Scientist: The target is an SH3b domain-containing protein: MKRVVALLILLTSHAAISQQLDLGINFVNVDSLNVRELPNSNSKVVGKKIFRQGVDVLEYQGDWAKISFYNEGKVSMKWISASYLVKTRPDNKKNKYELNAIKEQIPRSSNEKAGYFLLYTEVVNGNFITLHERTSSASTGYTKTEFNCNTKQYRVLGYTERHIENIYFDDTPTNWAYSRQGSSKYDLINYVCSTKR

The starting nanobody, numbered sequentially along its chain, is: QVQLVESGGGLVQAGGSLRLSCAASGSISGARLMGWYRQAPGKQRELVAAIIGGVVLYYADSVKGRFTLSRDNAKNTVYLQMNSLKPEDTAVYYCNVNSDGSYWGQGTQVTVSS

A model of the two together, with the target as the first chain:
Amino acid sequence: MKRVVALLILLTSHAAISQQLDLGINFVNVDSLNVRELPNSNSKVVGKKIFRQGVDVLEYQGDWAKISFYNEGKVSMKWISASYLVKTRPDNKKNKYELNAIKEQIPRSSNEKAGYFLLYTEVVNGNFITLHERTSSASTGYTKTEFNCNTKQYRVLGYTERHIENIYFDDTPTNWAYSRQGSSKYDLINYVCSTKR
Amino acid sequence: QVQLVESGGGLVQAGGSLRLSCAASGSISGARLMGWYRQAPGKQRELVAAIIGGVVLYYADSVKGRFTLSRDNAKNTVYLQMNSLKPEDTAVYYCNVNSDGSYWGQGTQVTVSS
Repeated sequence: MKRVVALLILLTSHAAISQQLDLGINFVNVDSLNVRELPNSNSKVVGKKIFRQGVDVLEYQGDWAKISFYNEGKVSMKWISASYLVKTRPDNKKNKYELNAIKEQIPRSSNEKAGYFLLYTEVVNGNFITLHERTSSASTGYTKTEFNCNTKQYRVLGYTERHIENIYFDDTPTNWAYSRQGSSKYDLINYVCSTKR
Repeated sequence: QVQLVESGGGLVQAGGSLRLSCAASGSISGARLMGWYRQAPGKQRELVAAIIGGVVLYYADSVKGRFTLSRDNAKNTVYLQMNSLKPEDTAVYYCNVNSDGSYWGQGTQVTVSS
């Protein structure tokens, strides 16, 4: 009786594992995953991916996945262990956004008709990571932004008009930039730096 | 949701040229990756050419100097110009866009005869 249940679980697990090798977007299913120069566990570690982080899988070689990797203003191709990847983003009990609980309007210094709403903030290594919504009569978009309140430089970490859960991709941030007075980024930074520090 | 439709495949003699097109149902200007994969019978799907991070042009070593990837954001279309084609280039070619999800076309057959 117990062995029949275990056999069914193993069969479904093997089928799920074989489909786990699909190219495209996968998610890290471990707290920290080393990014390596070559597809082996002895090669140089060049970075890390974290739990639930999305990766663009370009190729598989055995148990290794080649991914696009952004570091210091450059995109390159590096390797991670494929055994820690899953096709569906894992649940995050620790980093849950409370999106609808705090929907603060960001004041605009322009006459743009769209509404801008702060949904989430956190501080990571002295910088703010924010999530905000832009809503107009035509569309709704979500932007994940990183910025420093001392330098006033920002970069965009992600954008989507579709499924908000996809905004957790951090694979290819924009370059650091200064916001222009009157821009939405200028207003976002000023609001957050004046009200959330 | 983004839908992708490939076109431009077919039968061509070795040394010939083809231009593949991938029309997207929505904007591709903000995609983290857009490009082309190919799969020959019995082989794994391999990356041929891509724009990564909006700026980095990647080409597989086997196609460098012969294939050119381009895009037209106004038409939401990605192109692969394939010159000096070889029988080894015979495969189904798939368009891929990674943005808020991973989107794939249905594929277009390229056959290069000797």

All structures and outcomes here are inferred from computed predictions rather than measured.

Is I52P/G53P/S102R an improvement over the starting design?

Colleague: No, it is predicted to be a large step backward. In the starting binder, CDR2's I52 rests against target V75, G53 has no stable contact, and CDR3's S102 grazes target G24 and I25. The variant cannot be placed reliably. Adjacent prolines may distort CDR2, or arginine may be too bulky, but their effects cannot be separated.

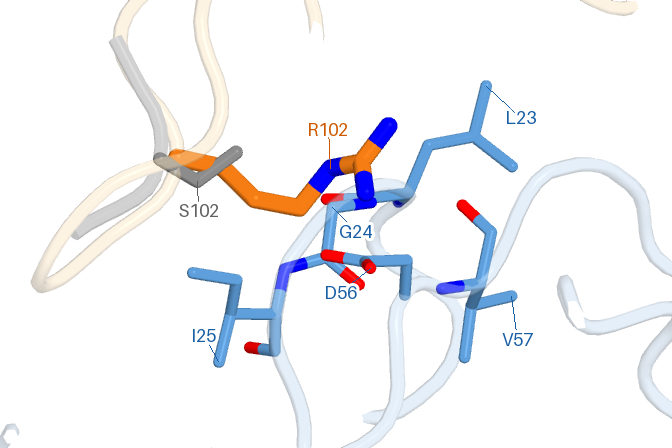
S102R is overlaid on the earlier pose near target G24 and I25, with the old side chain gray, the new one orange and target residues blue. These views use one predicted model apiece and draw its polar contacts as dashes; some don't hold up in repeat predictions, and the text doesn't count them.

Scientist: In short, what is the expected effect of Y58R/Y103R?

Colleague: It is expected to diminish binding greatly, so the starting design remains the current lead. Binder Y58 in CDR2 lies against target M77, while Y103 in CDR3 has no consistent partner. The variant has no dependable binding arrangement. Aromatic rings pair well with methionine, so losing Y58 is a plausible cause.

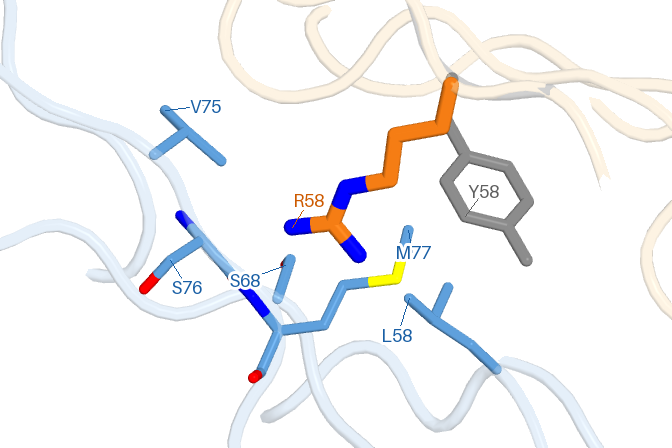
Y58R is overlaid on the earlier pose near target V75 and M77.

Scientist: If we make G53L/V56S/S99T, do we lose affinity?

Colleague: No, we gain predicted affinity, and this becomes the current lead. Binder L53 reaches target Y70, where glycine had no partner. S56 keeps valine's contact with target V75, and T99 in CDR3 brushes target I25 but no longer R162. The binder shifts, and its CDR1 residue R32 gains a hydrogen bond to the backbone of target G54. Leucine against an aromatic ring could explain the gain, though this trial does not isolate it.

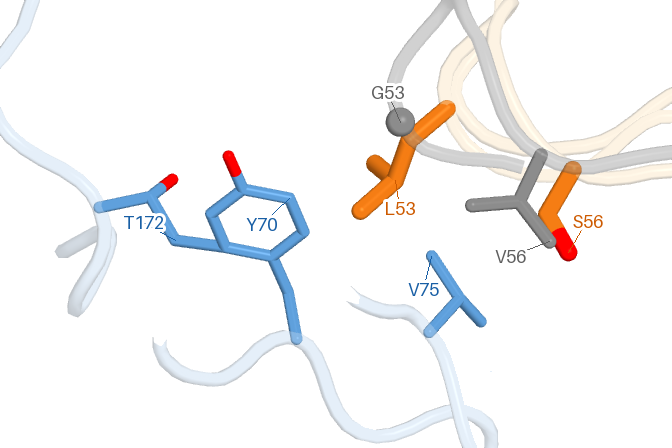
G53L and V56S are shown with target Y70, V75 and T172.

Scientist: Does G101N gain or lose affinity compared with the current lead?

Colleague: It gains predicted affinity and is carried forward. This CDR3 position only skims target I25 with either residue, so its own contacts do not explain the result. The binder shifts, however, and its D100 gains a salt bridge with target R89. Asparagine, being less flexible than glycine, may favor a loop shape that allows this pairing.

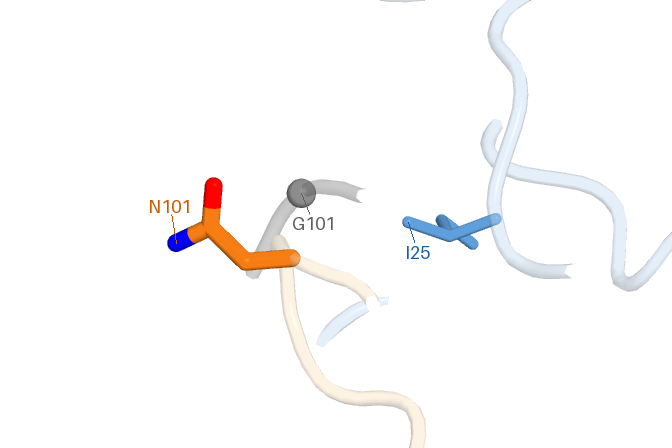
G101N is shown with target I25.

Scientist: Is L57T/S102T worth pursuing?

Colleague: Yes, it is modelled to bind better, and both replacements join the current lead. Binder position 57 in CDR2 has no lasting contact before or after. T102 keeps serine's hydrogen bond to the backbone of target I25 and adds packing against target G24 as the pose shifts. Threonine offers the same hydroxyl plus a methyl group, which may fit more snugly, although L57T could contribute indirectly.

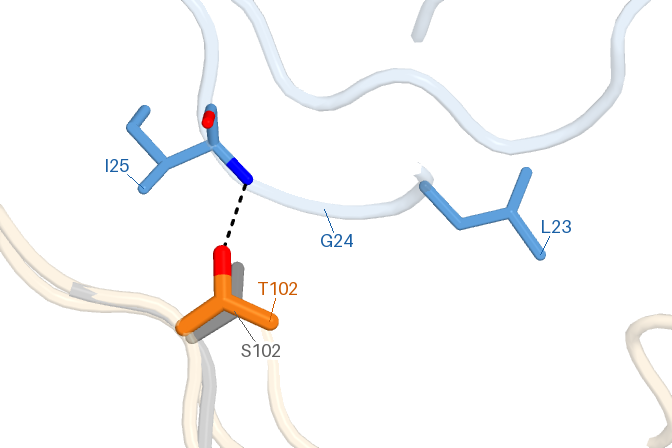
S102T is shown with target L23, G24 and I25.

Scientist: Does R32A/L33F/S56R weaken or strengthen binding?

Colleague: It sharply weakens predicted binding. In the current lead, R32 forms a salt bridge with target D56, bonds to the G54 backbone and leans on I25. Binder L33 also touches target D56, and binder S56 meets target V75. The variant sits differently, with A32 on target V156, F33 on target Y159 and E161, and R56 on target Y168. Losing the charge pair may help dislodge the original arrangement.

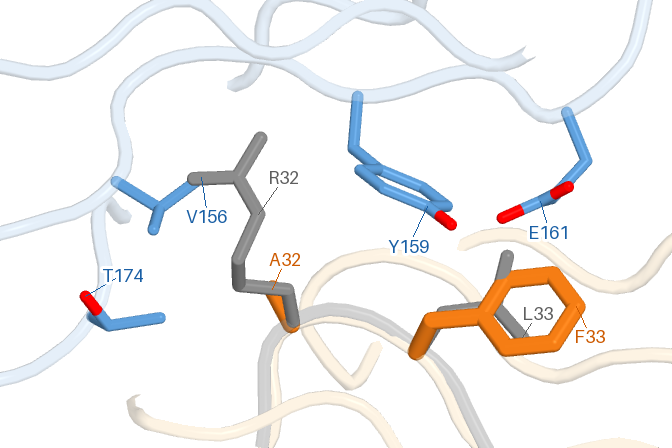
R32A and L33F are shown near target V156, Y159 and E161, with the old binder overlaid on the new pose.

Scientist: Is Y58E/N98V/T102I an improvement over the current lead?

Colleague: No, the prediction is a major step backward, with no trustworthy placement. The binder gives up the Y58 ring on target M77, the N98 amide that hydrogen-bonds to target D56, and the T102 hydroxyl at the target's I25 backbone. Valine and isoleucine side chains cannot make those CDR3 hydrogen bonds, so several losses may add up.

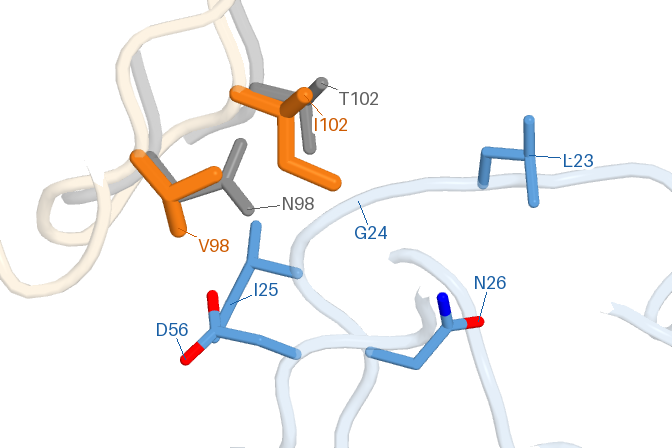
N98V and T102I are overlaid on the earlier pose near target G24, I25 and D56.

Scientist: What effect should we expect from S56P?

Colleague: It is expected to diminish binding. Serine here touches target V75, as valine did earlier, but proline does not hold that contact. Its ring restricts the backbone and may keep this part of CDR2 from settling against the target.

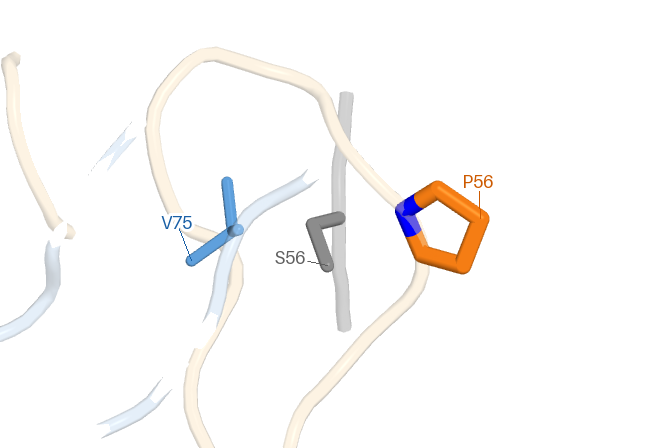
S56P is shown with target V75.

Scientist: Would L33F/I52L/Y58T cost us affinity?

Colleague: Yes, predicted affinity falls steeply. In the current lead, L33 contacts target D56, I52 sits against target S68 and V75, and Y58 covers target M77. No convincing pose emerges for the variant. These target strands may need closely matched shapes, and this trial enlarges one side chain, rebranches another and shortens a third.

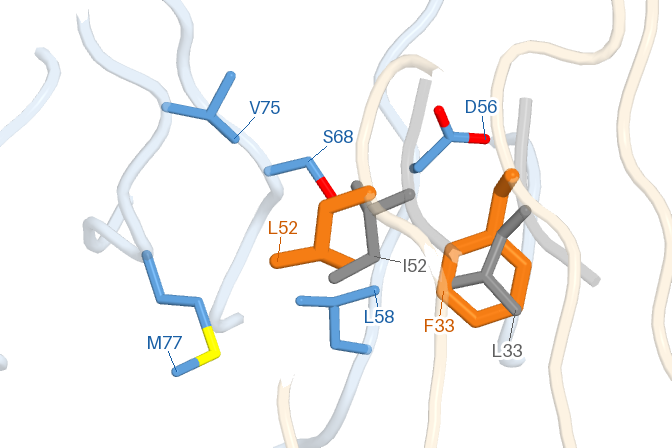
L33F and I52L are shown with target D56, S68 and V75.

Scientist: Explain whether T99V gains or loses affinity.

Colleague: Neither; predicted affinity is about the same, and the current lead keeps T99. Both residues only graze target I25. Elsewhere, binder N98 trades packing on target G24 for I25, while binder R32 and L33 stop packing against target I25 and D56, respectively. Valine resembles threonine in shape, so the hydroxyl here seems dispensable.

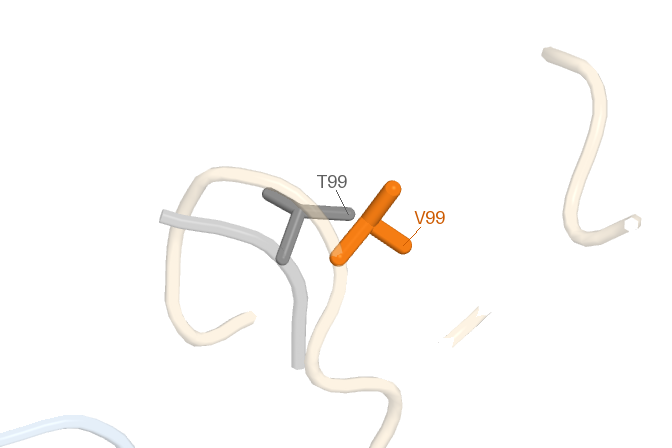
T99V is shown with no target residue near enough to be drawn.

Scientist: Is D100F/T102R worth taking further?

Colleague: No, it is predicted to bind far worse, and its position on the target is uncertain. Phenylalanine cannot replace the salt bridge from binder D100 to target R89. Arginine also puts a long, charged side chain where the compact T102 meets target G24 and I25. Either change could be responsible.

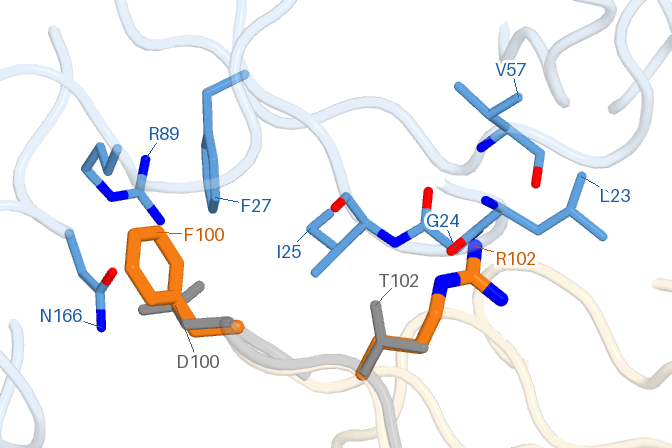
D100F and T102R are overlaid on the earlier pose near target G24, I25 and R89.

Scientist: Does L53E/T102N strengthen or weaken the interaction?

Colleague: It greatly weakens computed binding and leaves no reliable pose. Glutamate brings a charge to where binder L53 lies against target Y70. Asparagine can form hydrogen bonds, but may lack the geometry that lets T102 both touch target G24 and bond to the I25 backbone. The trial cannot separate these possibilities.

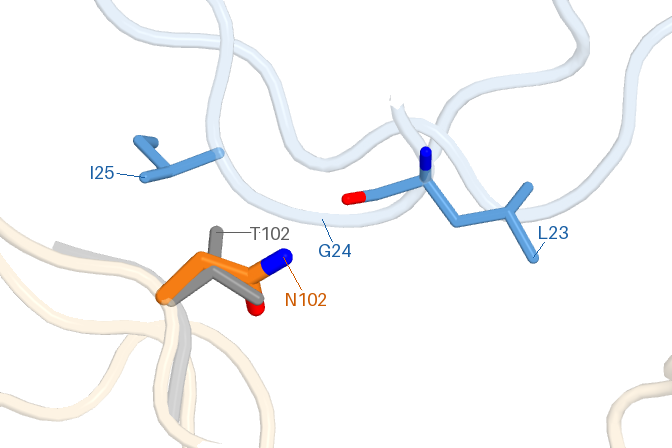
T102N is overlaid on the earlier pose near target L23, G24 and I25.

Scientist: Does D100A improve on the current lead?

Colleague: No, it is a predicted step backward. The salt bridge to target R89 disappears, and alanine merely brushes target I25. Binder R32 also loses its contacts with target I25 and G54, and L33 leaves target D56. A hydrogen bond gained between framework Y37 and the target's L58 backbone apparently cannot compensate. This single replacement suggests that aspartate helps seat the wider interface.

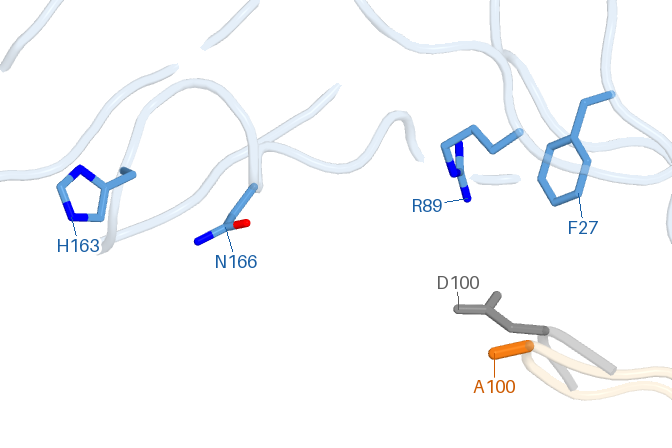
D100A is shown with target F27, R89, H163 and N166.

Scientist: Briefly, how should R32Y/S56V/T102S affect binding?

Colleague: It is expected to diminish binding severely. Binder Y32 rests on target I25 and R162, without arginine's salt bridge to target D56 or hydrogen bond to G54. Binder V56 still touches target V75, and S102 keeps the bond to the target's I25 backbone but loses the G24 packing. Both of those residues appeared in earlier leads, so R32Y is the likeliest cause, though it is not isolated.

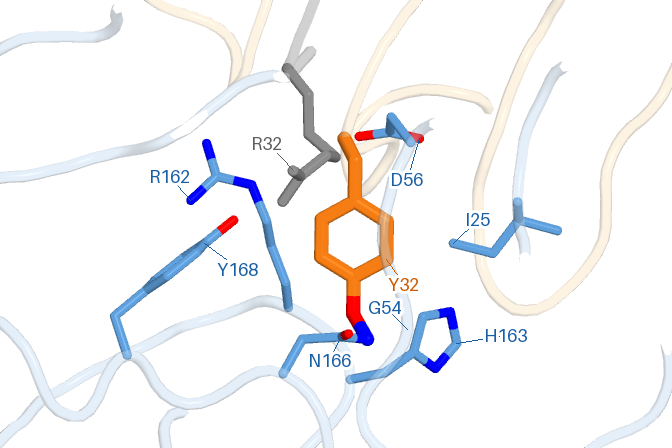
R32Y is shown with target I25, G54, D56 and R162.

Scientist: If we make L33I/N98G/N101G, do we lose affinity?

Colleague: Yes, modelled affinity drops a long way. Binder I33 retains contact with target D56, but G98 loses asparagine's hydrogen bond to that residue and its packing on target G24. Position 101 still skims target I25. Binder R32 stops packing against target D56 and gains a salt bridge with target D171. Two glycines may loosen CDR3, and N101G undoes an earlier gain.

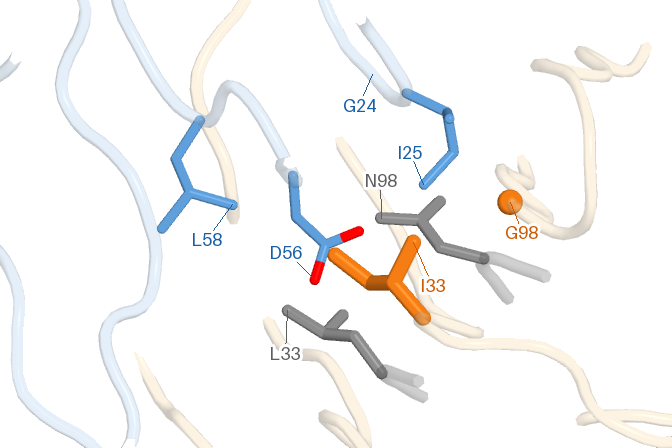
L33I and N98G are shown with target G24, I25, D56 and L58.

Scientist: Which design comes out best overall?

Colleague: The one carrying G53L/V56S/L57T/S99T/G101N/S102T. It is predicted to bind far better than the start, with moderate confidence in its interface: QVQLVESGGGLVQAGGSLRLSCAASGSISGARLMGWYRQAPGKQRELVAAIILGVSTYYADSVKGRFTLSRDNAKNTVYLQMNSLKPEDTAVYYCNVNTDNTYWGQGTQVTVSS

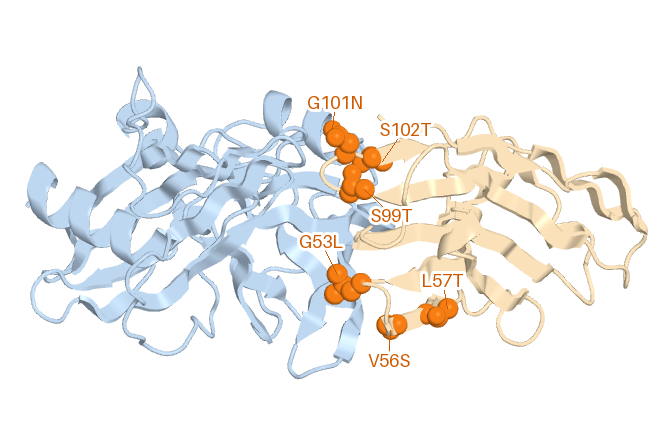
The final complex shows the target in pale blue and the binder in pale orange, with side chains that differ from the start as orange spheres.

Scientist: What does this target want from a binder?

Colleague: The predictions favor complementary polar groups: a positive R32 and a hydrogen-bonding N98 facing target D56, a negative D100 facing target R89, and a compact, hydroxyl-bearing T102 beside target G24 and the I25 backbone. They also prefer asparagine to glycine at binder position 101. In CDR2 they favor hydrophobic packing, with I52 on target S68 and V75, L53 on target Y70, and aromatic Y58 on target M77. Framework Y37 and L47 add contacts with target L23 and L58, while binder position 99 accepts threonine or valine.

Single replacements argue against proline at binder position 56 and alanine at 100. Combined replacements suggest, less directly, avoiding the loss of R32 or N98, prolines at 52 and 53, charges at 53 or 58, and side chains larger than threonine at 102.